# Mutating an antibody against a DUF6908 protein

The target is a DUF6908 domain-containing protein from Pseudomonadota, or possibly one domain of it. The binding site combines a short helix with nearby strands and loops.

Target sequence: MRKTIYETNYDRLIKLGVITNERAVPNQCRRSQVAGLMDWVVERLPHLDGVSGNDEGIAVSLAHYFEQNGDLCKDPEMVVLIYPSQRMAEAFTFEMSIPPIYQQVFPEPGKFHPQQRKELNSFLRQWLNNLIAQQHSLSE

Starting antibody Fv: VH: QVQLVQSGAEVKKPGASVKVSCKASGYVFKTDAFHWVRQAPGQGLEWMGRIIWYLGIAKYAPRLQDRVTMTRDTSTSTVYMELSSLRSEDTAVYYCAREDAKNRIYWGQGTTVTVSS VL: DVVMTQSPLSLPVTLGQPASISCKSSQSLDSNDGDPYLNWFQQRPGQSPRRLIYWVSDRDSGVPDRFSGSGSGTDFTLKISRVEAEDVGVYYCMQNRGGRWTFGQGTRLEIK

A model of the two together, with the target as the first chain:
Amino acid sequence: MRKTIYETNYDRLIKLGVITNERAVPNQCRRSQVAGLMDWVVERLPHLDGVSGNDEGIAVSLAHYFEQNGDLCKDPEMVVLIYPSQRMAEAFTFEMSIPPIYQQVFPEPGKFHPQQRKELNSFLRQWLNNLIAQQHSLSE
Amino acid sequence: QVQLVQSGAEVKKPGASVKVSCKASGYVFKTDAFHWVRQAPGQGLEWMGRIIWYLGIAKYAPRLQDRVTMTRDTSTSTVYMELSSLRSEDTAVYYCAREDAKNRIYWGQGTTVTVSS
Amino acid sequence: DVVMTQSPLSLPVTLGQPASISCKSSQSLDSNDGDPYLNWFQQRPGQSPRRLIYWVSDRDSGVPDRFSGSGSGTDFTLKISRVEAEDVGVYYCMQNRGGRWTFGQGTRLEIK
């Protein structure tokens, strides 16, 4: 039986340590550092929990930051919604500072952009695979 | 440096509506939330709802959902709370509060709304 | 429709003495991670509310370490180790599960 991209992205979040003990999403801000690579930061956003209309959605920010001219810049940041009871995760937003780009899946409660959803979840898959290959991890 | 400045006090008759504004200074993140909380004289805090800044998505307290509307204007960095069909028990101080992506909370100064016949 | 119940509702305290405020929720506030969705707010006379504690025990920026929070599930406690004159005001517990806020009825702290 073939898993959906939402289920496989959940598994990738487990592999990276964003999700612990199969279903736990730690509340504290966490940073993964790999020598020679940009830091990867994971941060809970509880005020966005349930923003898609599904109240079980747990919101996290996944971000690479770099410094340019004293400014902290995103390259990129994605907000991801995690559904532990269903073992699924989905992309919600994508943002970059340079060039300035912002995309979101849900323009209104209960509605979504089908093409944007597909593109952002495919990008999330690629990014998480890259982080795994780079040996990023939030596990101790 | 971040401040929330609310509109001035209002006196309304029963059955009218009131619209309170809350203007944010400084940068507001697209995913920040703005909450509205009211406090009747001598009473505790009552959450009314919240709106997500850029998305415009609102959640309302069930007791108020038929009478409250929250909107925002990104060009003026302002959020609004409108409460309709006012009653004397809606007399309160109305606060806006901003919850940002760094888990910080900022409060406006409050707006007194008096509903009297 | 979570109900938050505080006790006591009125708390006169001698300056320099400890204070303790209880908060009970009608439902478990445990998050997926275990840390409950429980916050504490202070409102000084004539001022807007100010958050003191989030995730049960994490102090907000600028909050003195004489304030501490504890609890799990449905039972939570705010403690002030040594009450100072500036601590006069009303204290609220607040749950924030699902991006919705529910406040307790408040505890008025006064200096004797």
């Amino acid at each position: 039986m073939r898993k959906t991209i939402y289920e496989t992205n959940y598994d990738r979040l487990i592999k990276l340590g964003v999700i612990t003990n199969e279903r736990a999403v730690p509340n504290q801000c966490r940073r993964s550092q790999v020598a020679g690579l940009m830091d990867w930061v994971v941060e809970r956003l509880p005020h966005l929990d349930g923003v898609s209309g599904n109240d079980e959605g747990i919101a996290v920010s996944l971000a690479h930051y770099f410094e340019q001219n004293g400014d902290l810049c995103k390259d990129p940041e994605m907000v991801v919604l995690i559904y532990p009871s269903q073992r699924m995760a989905e992309a919600f937003t994508f943002e970059m500072s340079i060039p300035p780009i912002y995309q979101q899946v849900f323009p209104e409660p209960g509605k979504f952009h089908p093409q944007q959803r597909k593109e952002l979840n495919s990008f999330l898959r690629q990014w998480l695979n890259n982080l795994i290959a780079q040996q990023h991890s939030l596990s101790e | 440096q971040v401040q929330l400045v609310q509109s001035g006090a209002e006196v309304k008759k029963p059955g009218a509506s009131v619209k309170v504004s809350c203007k944010a200074s400084g940068y507001v993140f697209k995913t920040d939330a703005f909450h509205w909380v009211r406090q009747a004289p001598g009473q505790g805090l009552e959450w009314m709802g919240r709106i997500i800044w850029y998305l415009g998505i609102a959640k309302y307290a069930p007791r108020l959902q038929d009478r409250v509307t929250m909107t925002r204007d990104t060009s003026t960095s302002t959020v609004y709370m409108e409460l309709s069909s006012l009653r004397s028990e809606d007399t309160a101080v109305y606060y806006c509060a901003r919850e940002d992506a760094k888990n910080r909370i900022y409060w406006g100064q409050g707006t007194t709304v008096t509903v009297s016949s | 429709d979570v109900v938050m119940t505080q006790s006591p509702l009125s708390l006169p305290v001698t300056l320099g003495q400890p204070a303790s405020i209880s908060c009970k929720s009608s439902q478990s506030l445990d998050s997926n991670d275990g840390d409950p969705y429980l916050n504490w707010f202070q409102q000084r006379p004539g001022q807007s509310p100010r958050r003191l504690i989030y995730w049960v025990s994490d102090r907000d920026s600028g909050v003195p370490d004489r304030f501490s929070g504890s609890g799990s599930g449905t039972d939570f406690t705010l403690k002030i180790s040594r009450v100072e004159a500036e601590d006069v005001g009303v204290y609220y517990c607040m749950q924030n599960r699902g991006g919705r806020w529910t406040f307790g009825q408040g505890t008025r702290l006064e200096i004797k």

Numbering is sequential along each chain. Antibody residues are marked VH or VL, and all others are the target's. Initially, VH meets helical His47 and Leu48 and the strand residues Phe92, Tyr102 and Gln104, while VL meets Pro46 and the loop from Arg23 to Asn27.

All structures and effects here come from computation, not experiment. Each round is compared with the parent sequence, the best design so far.

## Round 1: histidine in place of VL Trp55

VL Trp55 rests against Asn27 and Pro46. Does histidine make a better or a worse binder?

A far worse one, by prediction. No reliable pose emerges, but the smaller, more polar ring probably covers this patch less well.

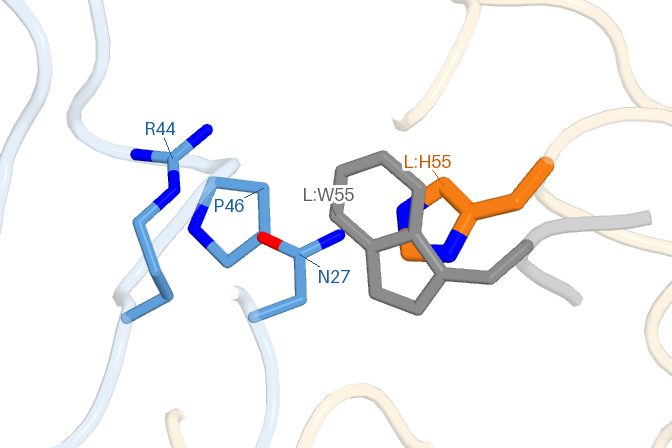
Histidine (orange) in place of VL Trp55 (gray), with target Asn27, Arg44 and Pro46 (blue). Throughout, dashed lines are the polar contacts of just the one model drawn; the text goes by what most predictions agree on, which may be fewer bonds.

## Round 2: tyrosine, phenylalanine and asparagine in place of VH Thr31, Glu99 and Asp100; methionine in place of VL Gly99

All three VH residues meet His47, VH Asp100 only faintly, and VH Thr31 also touches Leu48. VL Gly99 grazes Pro46 and Asp49. Would this variant be preferred?

No, the parent sequence is predicted to bind far better. The variant cannot be placed reliably, and no single mutation can be blamed.

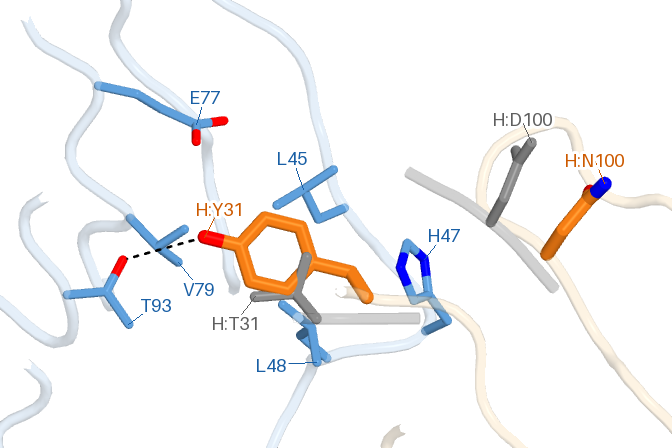
Tyrosine and asparagine in place of VH Thr31 and Asp100, near target His47 and Leu48.

## Round 3: phenylalanine in place of VH Leu55; asparagine in place of VL Asp33

VH Leu55 touches Phe92 and Gln104. VL Asp33 lies against Val25 and Pro26 and hydrogen-bonds to Asn27's backbone. How does this pair compare with the parent sequence?

It probably underperforms. Its pose is uncertain, so contacts offer no explanation.

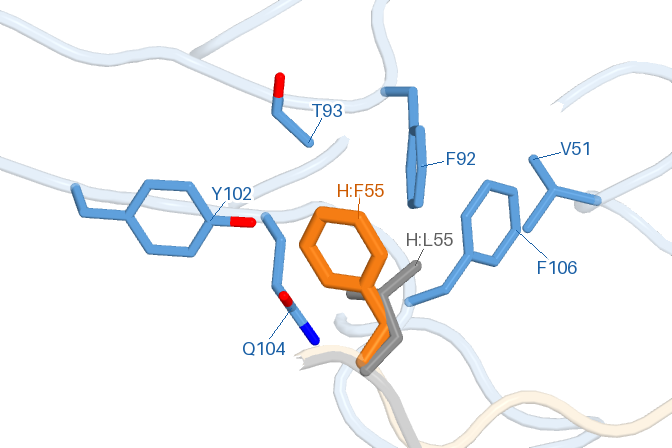
Phenylalanine in place of VH Leu55, near target Phe92, Tyr102 and Gln104.

## Round 4: tyrosine in place of VL Asp35

VL Asp35 hydrogen-bonds to Asn27. What is the impact of tyrosine on binding?

Strongly negative, the prediction says, with no dependable pose. The bulky ring may fit poorly among its present neighbors.

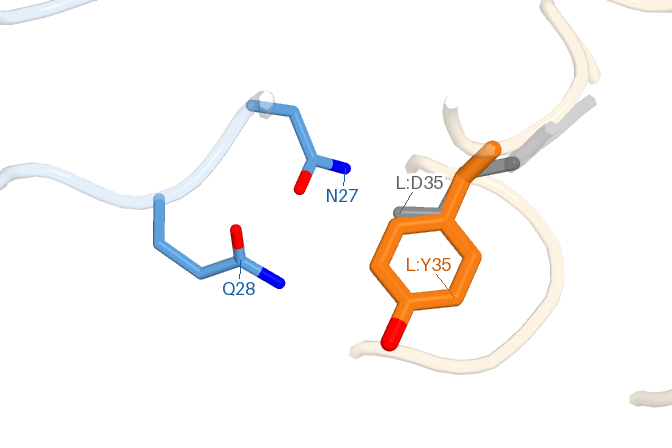
Tyrosine in place of VL Asp35, near target Asn27 and Gln28.

## Round 5: methionine in place of VH Lys30

VH Lys30 forms a salt bridge with Glu95 and leans on Tyr102. Is it correct that methionine outperforms it?

No, it is expected to underperform. The pose is unresolved, but an uncharged side chain cannot keep the salt bridge, which may explain the loss.

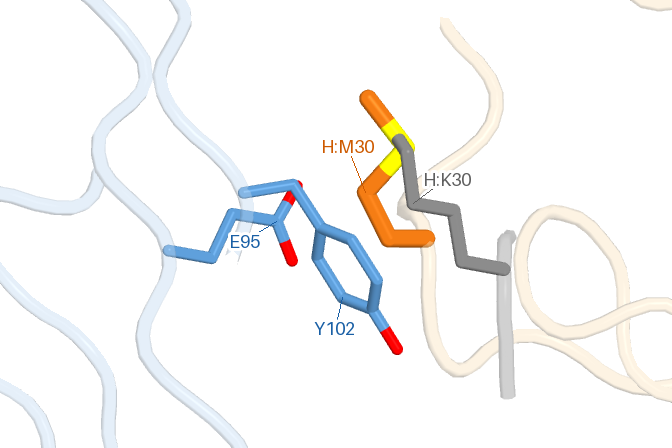
Methionine in place of VH Lys30, near target Glu95 and Tyr102.

## Round 6: tryptophan in place of VH Glu99; proline in place of VL Asn32

VH Glu99 touches His47. VL Asn32 hydrogen-bonds to the backbone of Arg23 and Val25 and contacts Ala24 and Ile58. Do these mutations affect binding at all?

Yes, they greatly strengthen predicted binding, and both enter the parent sequence. The tryptophan covers Pro46 as well as His47, and the proline meets Pro84. New hydrogen bonds link VH Thr31 to His47, VH Lys59 to Gly50's backbone and VL Asn96 to Pro46's backbone, although VL Ser31 loses its bond to Asn27. A broad aromatic face plausibly suits the helix's rings, and proline may stiffen its loop, but their contributions cannot be separated.

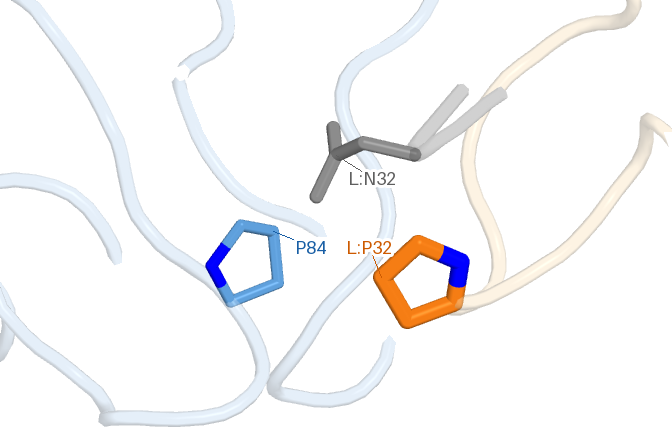
Proline in place of VL Asn32, near target Pro84, with the old binder overlaid on the new pose.

## Round 7: threonine and tryptophan in place of VH Ala33 and Leu55; proline and leucine in place of VL Asp33 and Gly99

VH Ala33 grazes His47, and VH Leu55 touches Phe92 and Gln104. VL Asp33 now skims Arg23 through Val25, and VL Gly99 shares a backbone hydrogen bond with Asp49. Is the result a better or a worse binder?

A much worse one, as modelled. The tryptophan contacts Val51, Phe92 and Phe106 and hydrogen-bonds to Gln104, the proline meets Val25, and the leucine meets Val51. However, the Asp49 bond disappears, VH Ile52 leaves Leu48, and VH Lys59 loses Gly50 and Asp55. These losses may outweigh the added packing.

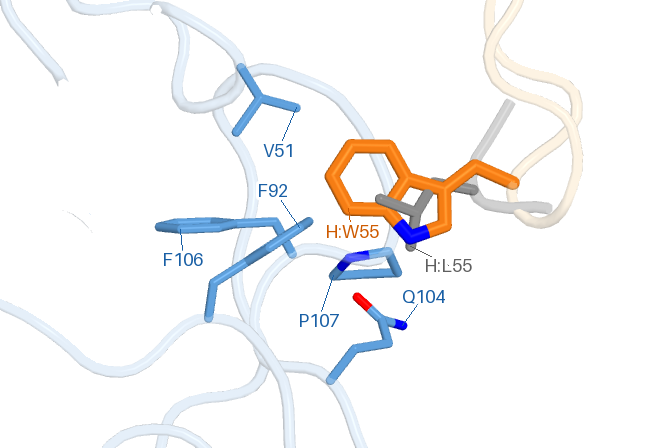
Tryptophan in place of VH Leu55, near target Val51, Phe92, Gln104 and Phe106.

## Round 8: glycine in place of VL Asp33

VL Asp33 only brushes Arg23, Ala24 and Val25. Would glycine be preferred?

No, neither is predicted to bind better, so aspartate stays. The glycine and VL Pro32 gain backbone hydrogen bonds with Val25, perhaps offset as VL Trp55 loses Arg44 and VL Asn96 loses Pro46.

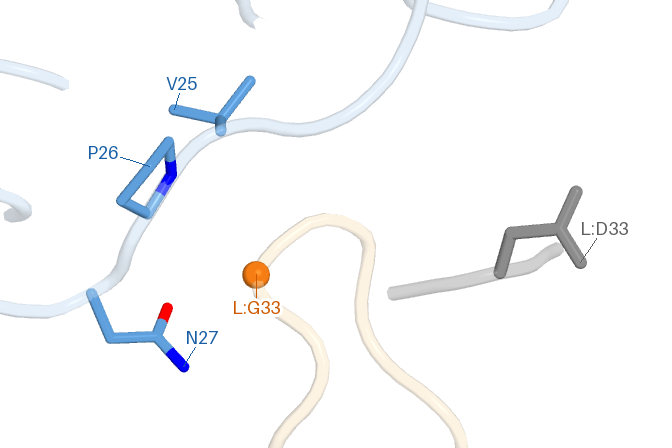
Glycine in place of VL Asp33, near target Val25 through Asn27, with the old binder overlaid on the new pose.

## Round 9: threonine in place of VH Ala58

VH Ala58 has no consistent contact with the target. How does threonine compare?

It probably outperforms alanine, and it joins the parent sequence. Threonine only grazes Pro109, but VH Ile57 gains Phe92 and VH Lys30 regains its salt bridge with Glu95. The benefit may be indirect, with the branched side chain adjusting its loop.

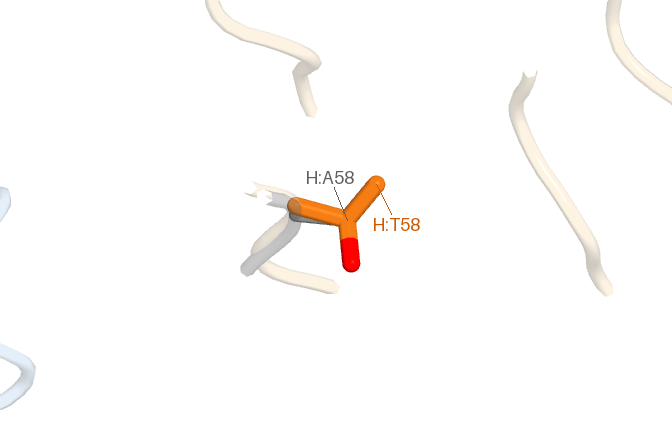
Threonine in place of VH Ala58, with no target residue near enough to draw.

## Round 10: glycine in place of VL Asp33, alongside VH Thr58

VL Asp33 now rests on Ala24. What is glycine's impact this time?

Negligible, by prediction, and it is not kept. The Val25 backbone bonds form again and VL Pro32 reaches Ile58, but lost VL contacts with Arg44 and Pro46 seem to cancel the gain.

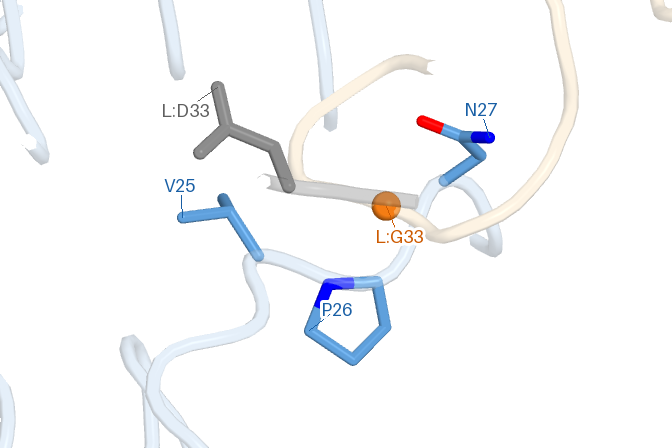
Glycine in place of VL Asp33, beside target Val25 through Asn27, with the old binder overlaid on the new pose.

## Round 11: serine, leucine and lysine in place of VH Lys30, Thr31 and Arg50; histidine in place of VL Gly98

VH Lys30 engages Glu95 and Tyr102, VH Thr31 holds His47 and Leu48, and VH Arg50 skims Gly50 and Val51. VL Gly98 shares a backbone hydrogen bond with Asp55. Is it correct that this variant outperforms the parent sequence?

No, it is predicted to fall far short, with no trustworthy pose. Removing the charge that pairs with Glu95 and the hydroxyl beside His47 may contribute.

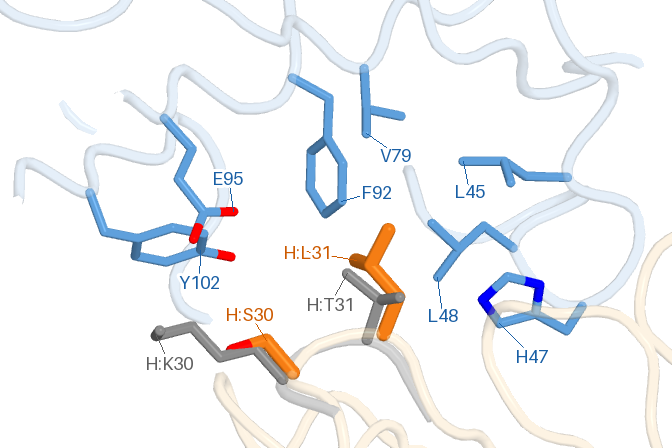
Serine and leucine in place of VH Lys30 and Thr31, overlaid on the earlier pose near target His47, Leu48, Glu95 and Tyr102.

## Round 12: phenylalanine and isoleucine in place of VH Leu55 and Thr58; histidine and arginine in place of VL Asp33 and Gly99

VH Leu55 contacts Phe92, Tyr102 and Gln104, and VH Thr58 grazes Pro109. VL Asp33 touches Ala24, and VL Gly99 bonds to Asp49's backbone. Does this set do anything to binding?

Yes, it weakens predicted binding. The histidine engages Arg23, Val25 and Pro84, while the phenylalanine keeps only Phe92 and Gln104. The arginine forms a salt bridge with Asp55 as VH Lys59 loses its own, suggesting competition for that charge. The Asp49 bond and Glu95 bridge also go.

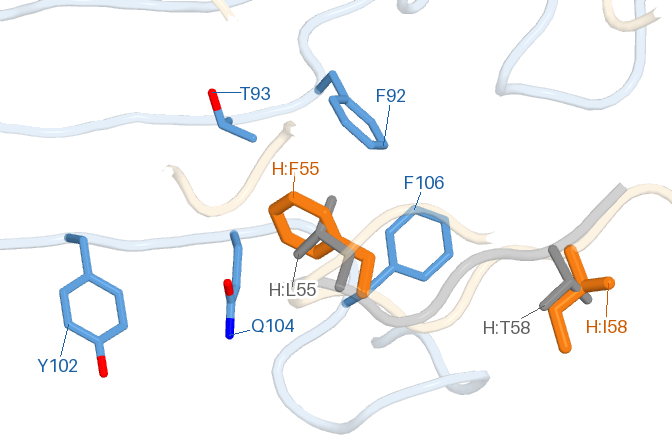
Phenylalanine and isoleucine in place of VH Leu55 and Thr58, with target Phe92, Tyr102 and Gln104.

## Round 13: leucine in place of VH Ala33

VH Ala33 scarcely reaches His47. Does leucine make a better or a worse binder?

A far worse one is predicted. No pose is convincing, but there may be too little room beside the helix for a larger side chain.

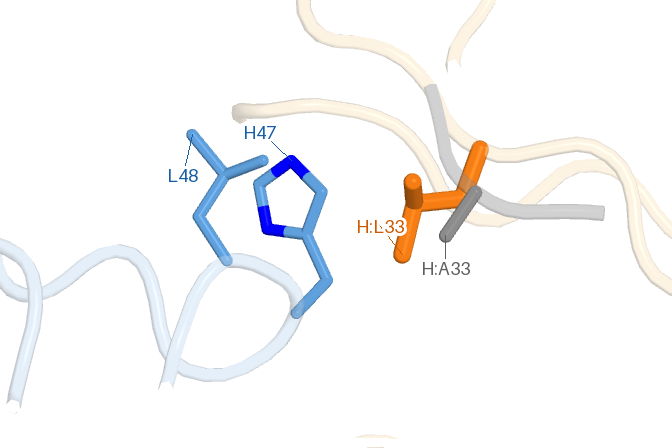
Leucine in place of VH Ala33, near target His47 and Leu48.

## Round 14: alanine in place of VL Arg100

VL Arg100 forms a salt bridge with Asp55. Would alanine be preferred?

No, the parent sequence is expected to bind better. Alanine makes no lasting contact, and hydrogen bonds to Gly50 and Pro46 vanish elsewhere. The charge pair probably helps seat the antibody.

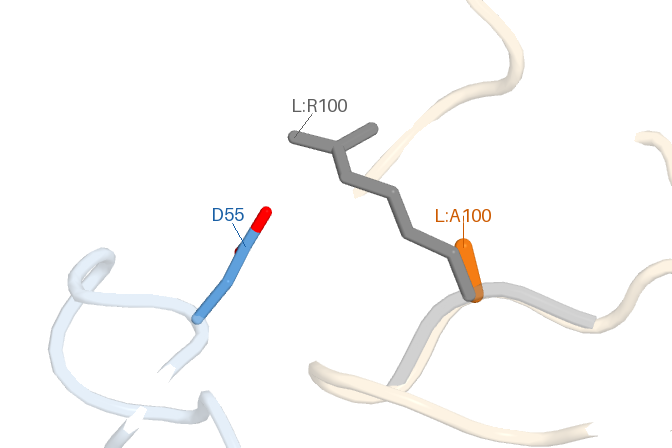
Alanine in place of VL Arg100, near target Asp55.

## Round 15: leucine and threonine in place of VH Trp99 and Ala101

VH Trp99 covers Pro46 and His47, while VH Ala101 brushes Leu45 and His47. How does this pair compare?

It probably underperforms by a wide margin. Both new residues touch His47, but leucine misses Pro46, as do VL Tyr37 and Asn96, and VH Thr31 loses a hydrogen bond to His47. Losing the large ring is a plausible cause, though it is not tested alone.

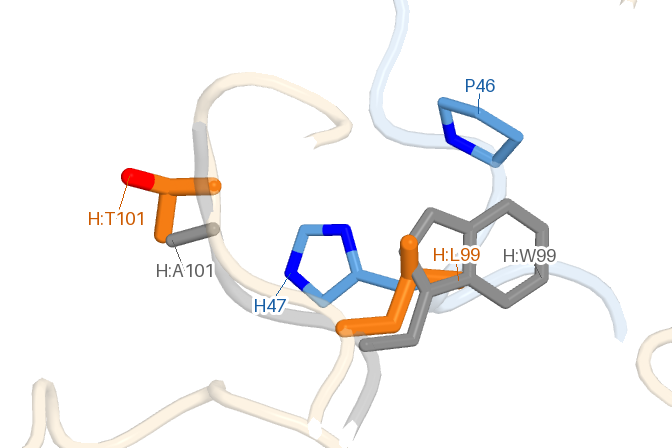
Leucine and threonine in place of VH Trp99 and Ala101, near target Pro46 and His47.

## Round 16: glutamine and asparagine in place of VL Pro32 and Arg100

VL Pro32 now lies against Arg23, and VL Arg100 pairs with Asp55. What is the impact on binding?

Negative, according to the prediction. Glutamine only skims Arg23 and Ala24, and asparagine finds no steady partner. As in round 14, the missing salt bridge probably contributes.

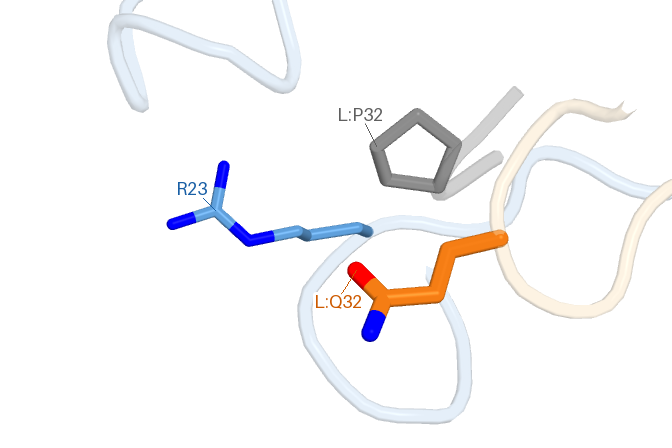
Glutamine in place of VL Pro32, near target Arg23.

## Round 17: proline in place of VH Ala101; glycine, tyrosine and asparagine in place of VL Asp33, Asp35 and Tyr37

VH Ala101 brushes Leu45 and His47. VL Asp33 touches Ala24, VL Asp35 grazes Asn27, and VL Tyr37 rests on Pro46. Is it correct that this variant outperforms the parent sequence?

Yes, it is predicted to bind better, and all four mutations are kept. The proline presses against His47, the glycine bonds to Val25's backbone, and the tyrosine spans Val25, Pro26 and Asn27. The asparagine hardly reaches Pro46. This tyrosine fares very poorly in round 4 and the glycine alone is neutral, so context seems to matter: altered neighbors may let the ring lie along the target loop.

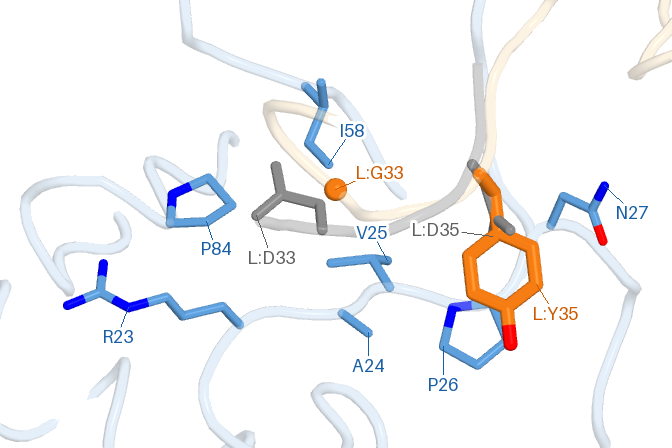
Glycine and tyrosine in place of VL Asp33 and Asp35, along target Arg23 through Asn27.

## What the target wants from a binder

The round 17 design is the best overall, with a confidently modelled interface and far better predicted binding than the start. It carries VH Thr58, Trp99 and Pro101 and VL Pro32, Gly33, Tyr35 and Asn37.

Final sequence: VH: QVQLVQSGAEVKKPGASVKVSCKASGYVFKTDAFHWVRQAPGQGLEWMGRIIWYLGITKYAPRLQDRVTMTRDTSTSTVYMELSSLRSEDTAVYYCARWDPKNRIYWGQGTTVTVSS VL: DVVMTQSPLSLPVTLGQPASISCKSSQSLDSPGGYPNLNWFQQRPGQSPRRLIYWVSDRDSGVPDRFSGSGSGTDFTLKISRVEAEDVGVYYCMQNRGGRWTFGQGTRLEIK

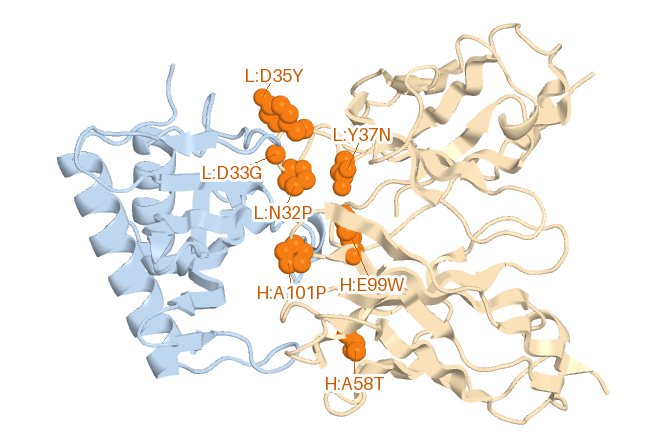
The final complex, with the target pale blue, the binder pale orange and side chains that differ from the start as orange spheres.

Around Pro46 and His47, the predictions favor broad rings at VH Trp99 and VL Trp55, hydrogen-bonding side chains at VH Thr31 and VL Asn96, and a small residue at VH Ala33. They favor positive charges at VH Lys59 and VL Arg100, facing Asp55, and at VH Lys30, although its Glu95 bridge comes and goes. Aliphatic VH Leu55 and Ile57 cover Phe92, apparently helped by VH Thr58. Along the Val25 loop, VL Pro32, Gly33 and Tyr35 are favored in combination with VL Asn37 and VH Pro101.

The predictions disfavor shrinking either tryptophan, enlarging VH Ala33, or neutralizing VH Lys30 or VL Arg100. Aromatics at VH Leu55 and bulky replacements for VL Gly99 appear only in poorer variants, though always alongside other mutations. Extra contacts are not favored when they cost the existing bonds to Asp49, Gly50 and Asp55.